# Changing a nanobody against an Aspergillus cyanovirin-N domain-containing protein

The target is a cyanovirin-N domain-containing protein from Aspergillus.

Target sequence: MKLISTLIATTLALAASVRAADCTTGLNYCSGVLDDVDPRYNAIMRNLIIQRNGNNWWTDISDTPDNYLWHCESGGGLSIVRGCNYGCVNAGAGSSDYCRWQS

Starting nanobody, numbered sequentially along the chain: EVQLVESGGGLVQPGGSLRLSCAASGFTFSKYNMGWFRQAPGQEREFVALILSIGNLTDYEDSAKGRFTISRDNAKNTVYLQMNSLKPEDTGVYFCAAVRYYTEIASNFKYWGQGTQVTVSS

In silico complex, binder last:
Amino acid sequence: MKLISTLIATTLALAASVRAADCTTGLNYCSGVLDDVDPRYNAIMRNLIIQRNGNNWWTDISDTPDNYLWHCESGGGLSIVRGCNYGCVNAGAGSSDYCRWQS
Amino acid sequence: EVQLVESGGGLVQPGGSLRLSCAASGFTFSKYNMGWFRQAPGQEREFVALILSIGNLTDYEDSAKGRFTISRDNAKNTVYLQMNSLKPEDTGVYFCAAVRYYTEIASNFKYWGQGTQVTVSS
Repeated sequence: MKLISTLIATTLALAASVRAADCTTGLNYCSGVLDDVDPRYNAIMRNLIIQRNGNNWWTDISDTPDNYLWHCESGGGLSIVRGCNYGCVNAGAGSSDYCRWQS
Repeated sequence: EVQLVESGGGLVQPGGSLRLSCAASGFTFSKYNMGWFRQAPGQEREFVALILSIGNLTDYEDSAKGRFTISRDNAKNTVYLQMNSLKPEDTGVYFCAAVRYYTEIASNFKYWGQGTQVTVSS
């Protein structure tokens, strides 16, 4: 009988500290700009839409983050400002984005 | 890998027509606004047309209004530019581009094609 000593090689995966890149508190954002800031915002926006409108196939297919203007809250949170029926305009760094034709 | 591949460019006489196509892959096409830009030698890329993912709403630069029509087919992941009544000033490389918000500014677009040449010779 050969005794096989299994050395469990613990690979130290250097978990790089994930630095959440936050939106600027107090500014309003298009969903696509928030995605550019940090992809985690997609799930946050999705969850907020579900809280507002329910988890159903409408909110899965049609009622998406791209339909809304988003407000950056302190602590990296978001709230919905309003729907954007004609698209959301990126106003550039340091300025609040806005709904086209509803600003 | 994201790809935008333009086609349909060529040489045409003034007053002629061309239809450009841009086939997209590697991203969720139906969520993106799609645009066309053109660039003449020695000039910056100029906005030509935009079609929004929301409602298929469209916008055009002033000289394109009434002559050009942007459209999209989400089932084929393709955006089109129908160009009628072409003028020598329409000559340039036409680029397809994609972004997830409203903008007409080239530097804001996230994805770009390699371009297709359109030449309107007098």

Nothing here comes from an experiment: all structures and effects on binding are computed predictions.

## Step 1: Y101F

Q: Should I prioritize Y101F when choosing which binders to make?

A: No, predicted binding falls. In the binder's CDR3 loop, Y101 rests against target C30, G32, V33 and N90 and hydrogen-bonds to N90. Phenylalanine keeps the ring but lacks the hydroxyl. Losing that bond may be the cost, though the variant cannot be placed reliably. The starting design remains the incumbent, our best so far.

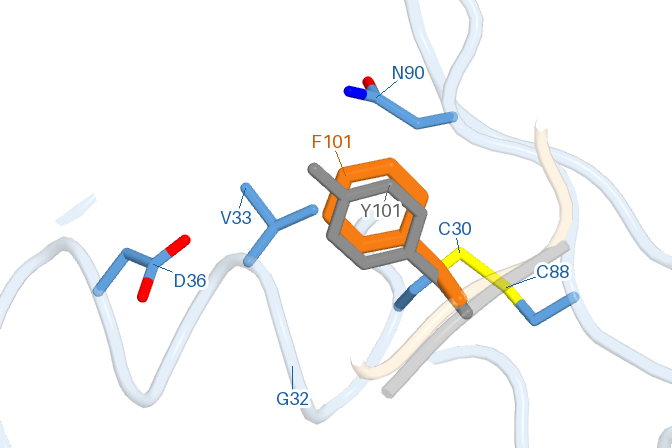
Y101F near target C30, G32, V33 and N90, with the old side chain gray, the new one orange and target residues blue. In every panel, a dashed line is a polar contact in that particular model; the text follows the consensus of the predictions, so the two can differ.

## Step 2: I54H

Q: Does the I54H variant still hold onto the target as well as before?

A: No, it is predicted to hold on less well. I54, in CDR2, grazes target D66, N67, C84, N85 and G87. Histidine's polar ring may suit this spot less than a compact hydrocarbon does, but its contacts are uncertain.

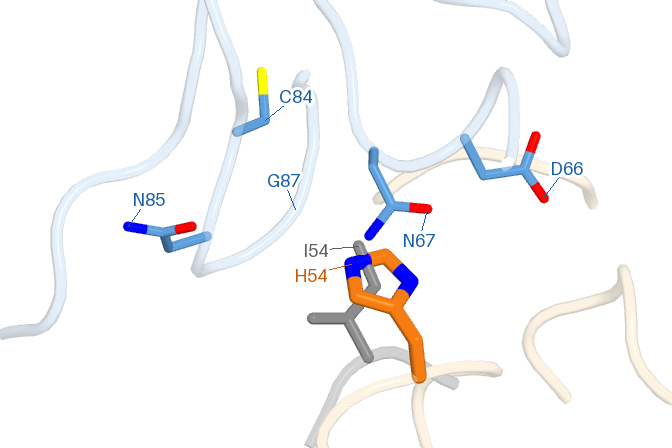
I54H beside target D66, N67, C84, N85 and G87.

## Step 3: I54R

Q: If the incumbent acquires I54R, which way does binding move?

A: Downward, the prediction says. Target D66 might seem an inviting partner for arginine, yet no dependable bound arrangement emerges. With both polar replacements losing, isoleucine's light contacts may matter more than they appear to.

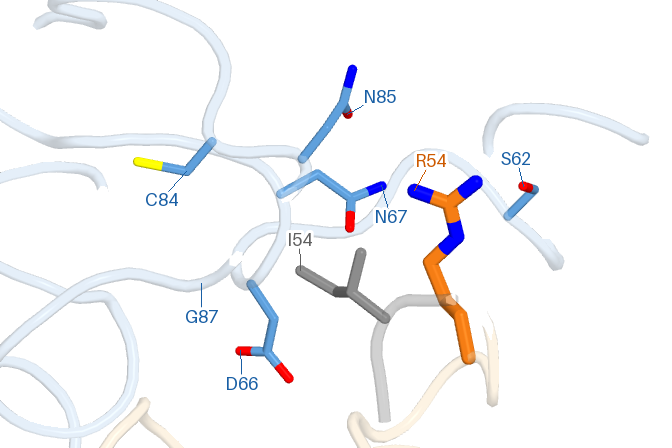
I54R among target S62, D66, N67 and N85.

## Step 4: L57G

Q: Would L57G be a gain or a loss for binding?

A: A predicted loss. L57 in CDR2 leans against target Y86. The variant's placement is unclear, but glycine has no side chain to cover that aromatic ring and may also loosen the loop.

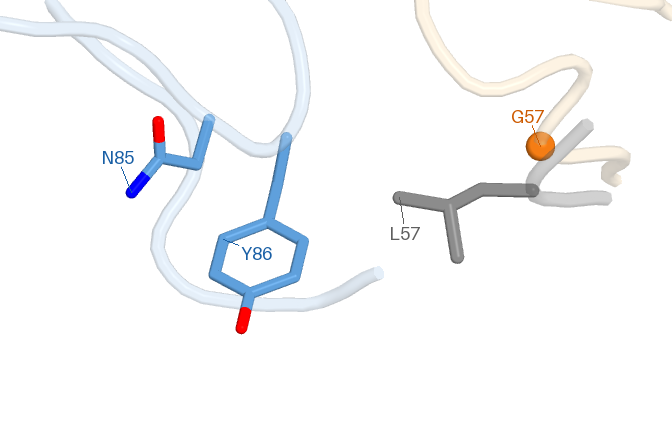
L57G next to target N85 and Y86.

## Step 5: Y102K

Q: Does Y102K make this nanobody a better binder?

A: No, it is predicted to be far worse. Y102 in CDR3 forms backbone-to-backbone hydrogen bonds with target C88 and N90 and lies against target V89 and R100. Lysine could keep the backbone bonds in principle, but it removes the ring and brings positive charge near the target's arginine. Either may explain why no convincing complex appears.

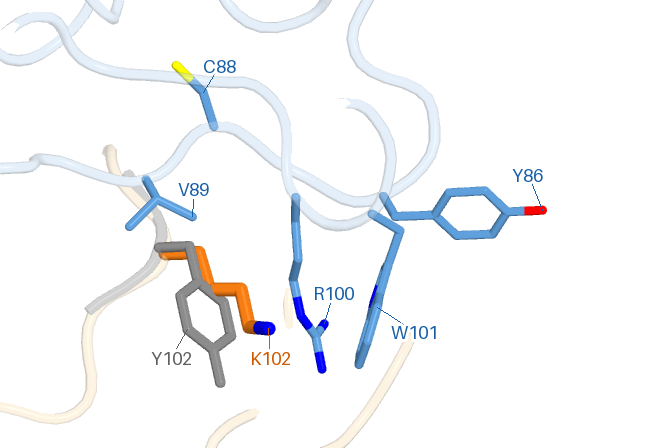
Y102K laid onto the incumbent's pose, with target C88, V89 and R100.

## Step 6: L57V

Q: Does L57V deserve priority among the binders to make?

A: No, binding is expected to fall. Valine is hydrophobic like leucine but shorter, so it may struggle to reach target Y86. The modelled structure is too uncertain to confirm this.

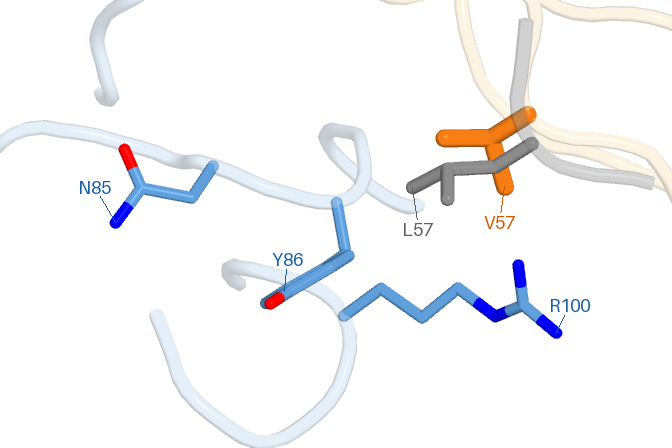
L57V with target N85, Y86 and R100.

## Step 7: R100D

Q: With R100D, does the binder hold on as well as before?

A: No, its predicted hold is far weaker. The binder's R100, in CDR3, forms salt bridges with target D35 and D66. Aspartate reverses the charge, probably turning attraction into repulsion, and the variant has no trustworthy placement.

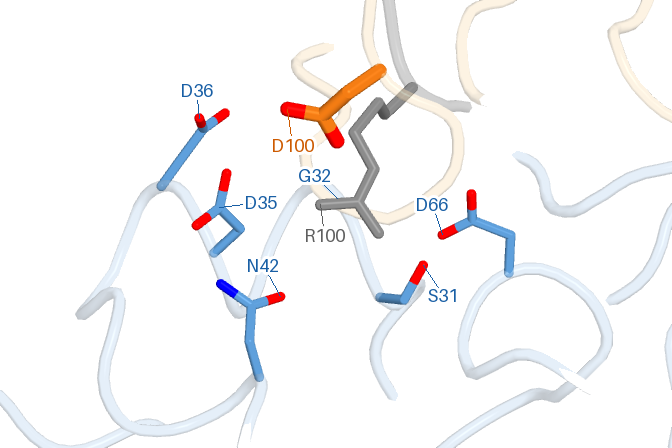
R100D overlaid on the incumbent's pose, near target D35, D36 and D66.

## Step 8: R100S

Q: Suppose the incumbent acquires R100S instead: where does binding go?

A: Sharply downward in the prediction, again without a clear bound arrangement. Small, neutral serine cannot form salt bridges with target D35 and D66. This suggests that losing arginine is costly even without added repulsion.

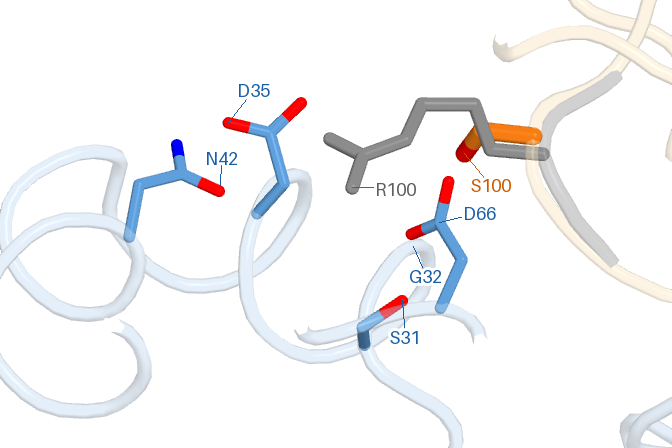
R100S overlaid on the incumbent's pose, near target D35, N42 and D66.

## Step 9: K31R

Q: Is K31R a gain or a loss for binding?

A: A predicted gain. K31 in CDR1 only brushes target D66, whereas arginine settles against target T64. The binder's R100 also picks up contact with target G32. Arginine keeps the positive charge, and its broad, flat tip probably offers more surface for packing. K31R is carried forward into the incumbent.

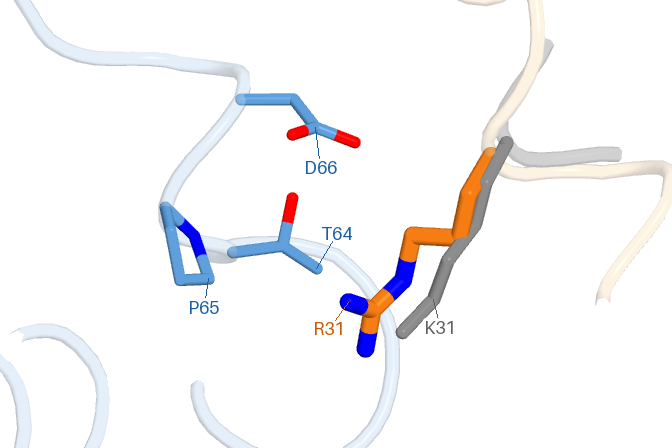
K31R alongside target T64, P65 and D66.

## Step 10: Y101F

Q: With R31 in place, does Y101F make a better binder?

A: No, a worse one by prediction. This time the ring is seen keeping its contacts with target C30, G32, V33 and N90, while the hydrogen bond to N90 disappears. That points more directly to the value of tyrosine's hydroxyl.

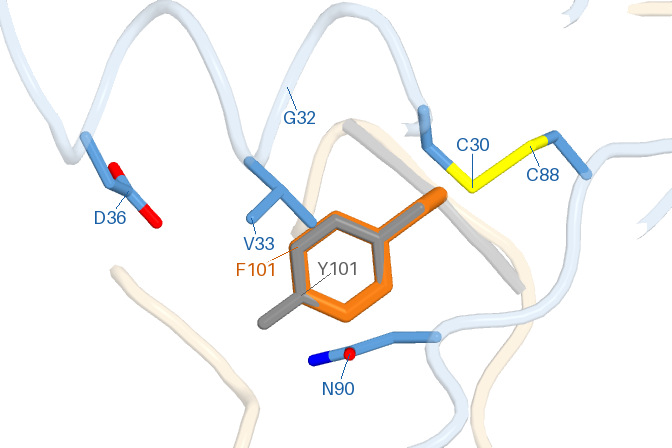
Y101F amid target C30, G32, V33 and N90.

## Step 11: S30R

Q: Should I move S30R up the list of binders to make?

A: Yes, predicted binding rises. S30 in CDR1 has no lasting contact with the target, while arginine hydrogen-bonds to the backbone of target I61. Its length plausibly spans a gap that serine cannot. The incumbent now carries S30R+K31R.

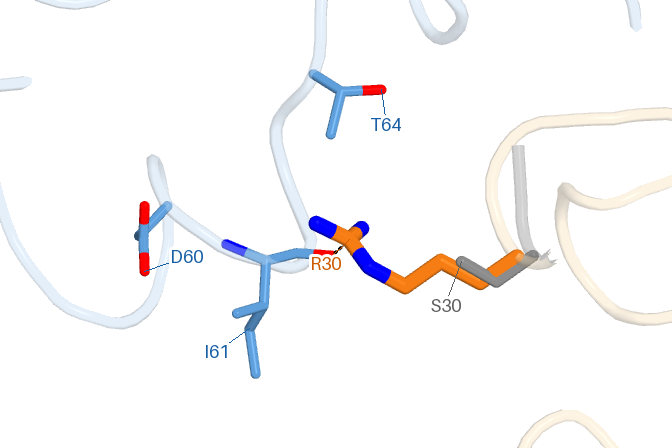
S30R near target D60, I61 and T64.

## Step 12: Y101L

Q: Does the Y101L variant grip the target as well as the incumbent?

A: No, its predicted grip is far weaker, and where it sits is unresolved. Leucine lacks both the hydroxyl for target N90 and the flat ring that covers target C30, G32 and V33. Phenylalanine's smaller penalty suggests the ring matters in its own right.

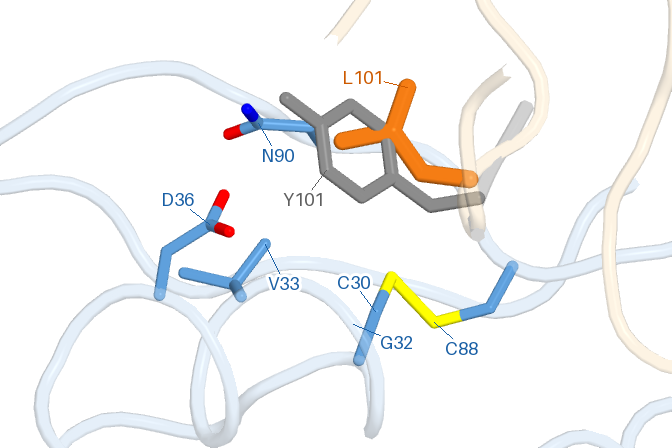
Y101L laid onto the incumbent's pose, with target C30, G32, V33 and N90.

## Step 13: G55R

Q: If G55R is added to the incumbent, in which direction does binding move?

A: Upward, according to the prediction. G55 in CDR2 makes no consistent contact, and arginine only skims target N85 and Y86. Such light contacts do not really explain the improvement. The incumbent becomes S30R+K31R+G55R.

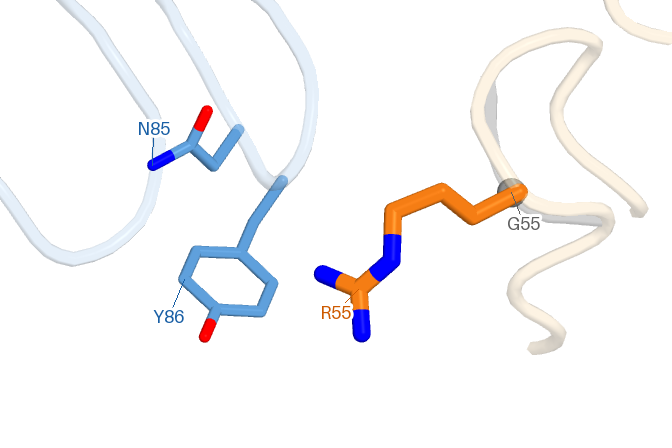
G55R beside target N85 and Y86.

## Step 14: L57V

Q: With R55 nearby, would L57V be a gain or a loss?

A: A loss in computed binding. Leucine sits snugly against target Y86, while valine merely grazes target N85, Y86 and R100. The binder's R55 gains a hydrogen bond to target N85, but apparently this cannot make up for the lost packing.

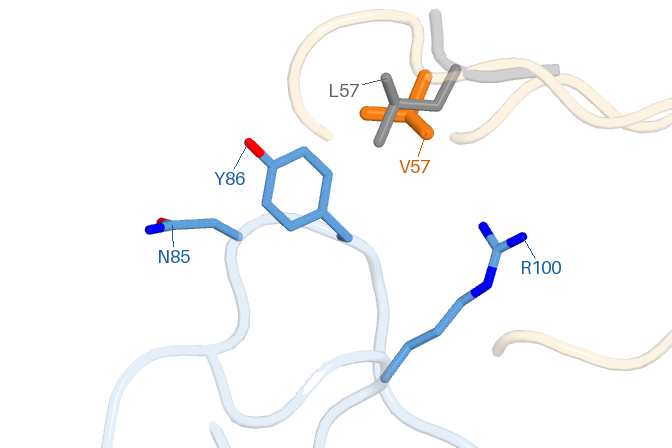
L57V near target N85, Y86 and R100.

## Step 15: R31K

Q: Does the reversion R31K improve the binder?

A: No, it is predicted to make it worse. In the current incumbent, R31 forms a salt bridge with target D66, which lysine only brushes. The charge is the same, so arginine's reach and hydrogen-bonding geometry are the likely difference.

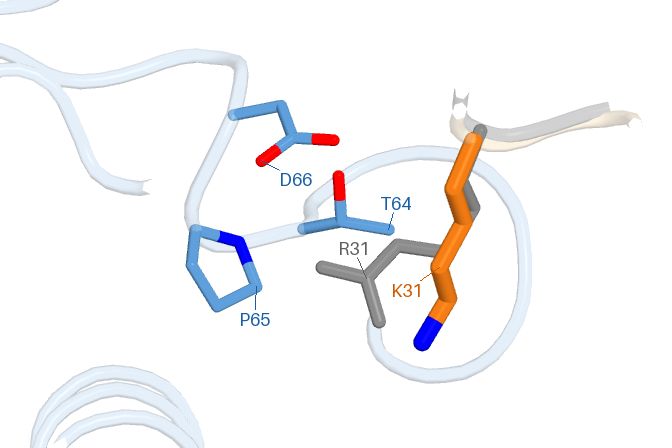
R31K alongside target T64, P65 and D66.

## Step 16: R100Y

Q: Should I prioritize a binder carrying R100Y?

A: No, predicted binding falls steeply. The binder's R100 now touches target G32 and hydrogen-bonds to N42, besides its salt bridges with D35 and D66. Tyrosine's contacts cannot be established, but it offers bulk without charge. Like aspartate and serine, it probably leaves those target acids without a partner.

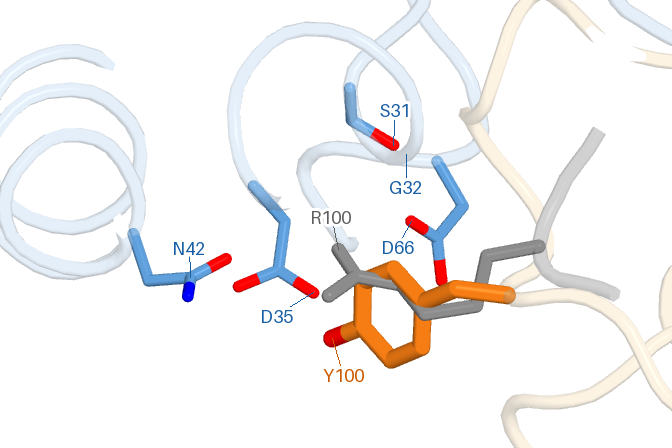
R100Y overlaid on the incumbent's pose, near target G32, D35, N42 and D66.

## The resulting design: S30R+K31R+G55R

The best design overall is S30R+K31R+G55R. It is predicted to bind far better than the start, with moderate confidence in the modelled interface.

Final sequence: EVQLVESGGGLVQPGGSLRLSCAASGFTFRRYNMGWFRQAPGQEREFVALILSIRNLTDYEDSAKGRFTISRDNAKNTVYLQMNSLKPEDTGVYFCAAVRYYTEIASNFKYWGQGTQVTVSS

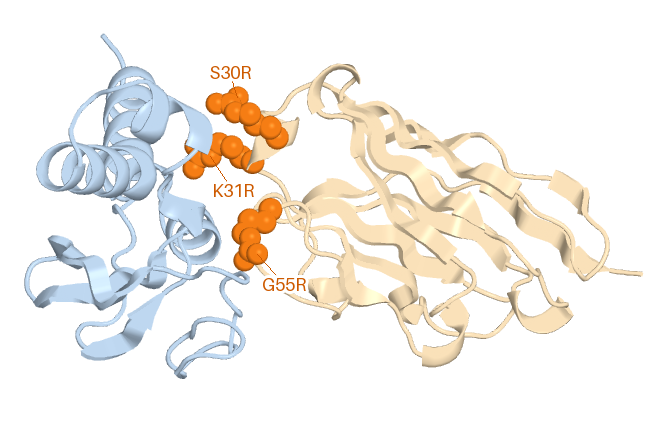
The whole final complex, with the target pale blue, the binder pale orange and the side chains of S30R+K31R+G55R as orange spheres.

## What this target wants from a binder

The predictions favor positive side chains facing the target's acidic residues. Binder R100 pairs with target D35 and D66, and at binder position 31, arginine serves D66 better than lysine does. Arginine is also favored at binder position 30, where it reaches target I61, and at 55, for less clear reasons. Binder K110 pairs with target D35 and D36, and binder D59 with target R100, though no step tests either.

Elsewhere, the predictions favor aromatic and hydrophobic packing. The binder does best with tyrosine at 101, supplying a ring for target C30, G32 and V33 and a hydroxyl for N90. Tyrosine at 102 lies against target V89 and R100 while its backbone bonds to C88. Leucine at 57 meets target Y86, and isoleucine at 54 ends up against target N85.

The changes to avoid in the binder, by these predictions, are removing the positive charge at 100, losing the ring at 101 or 102, dropping the hydroxyl at 101, shortening L57, and putting histidine or arginine at 54. Added positive charge appears to help only at the right positions.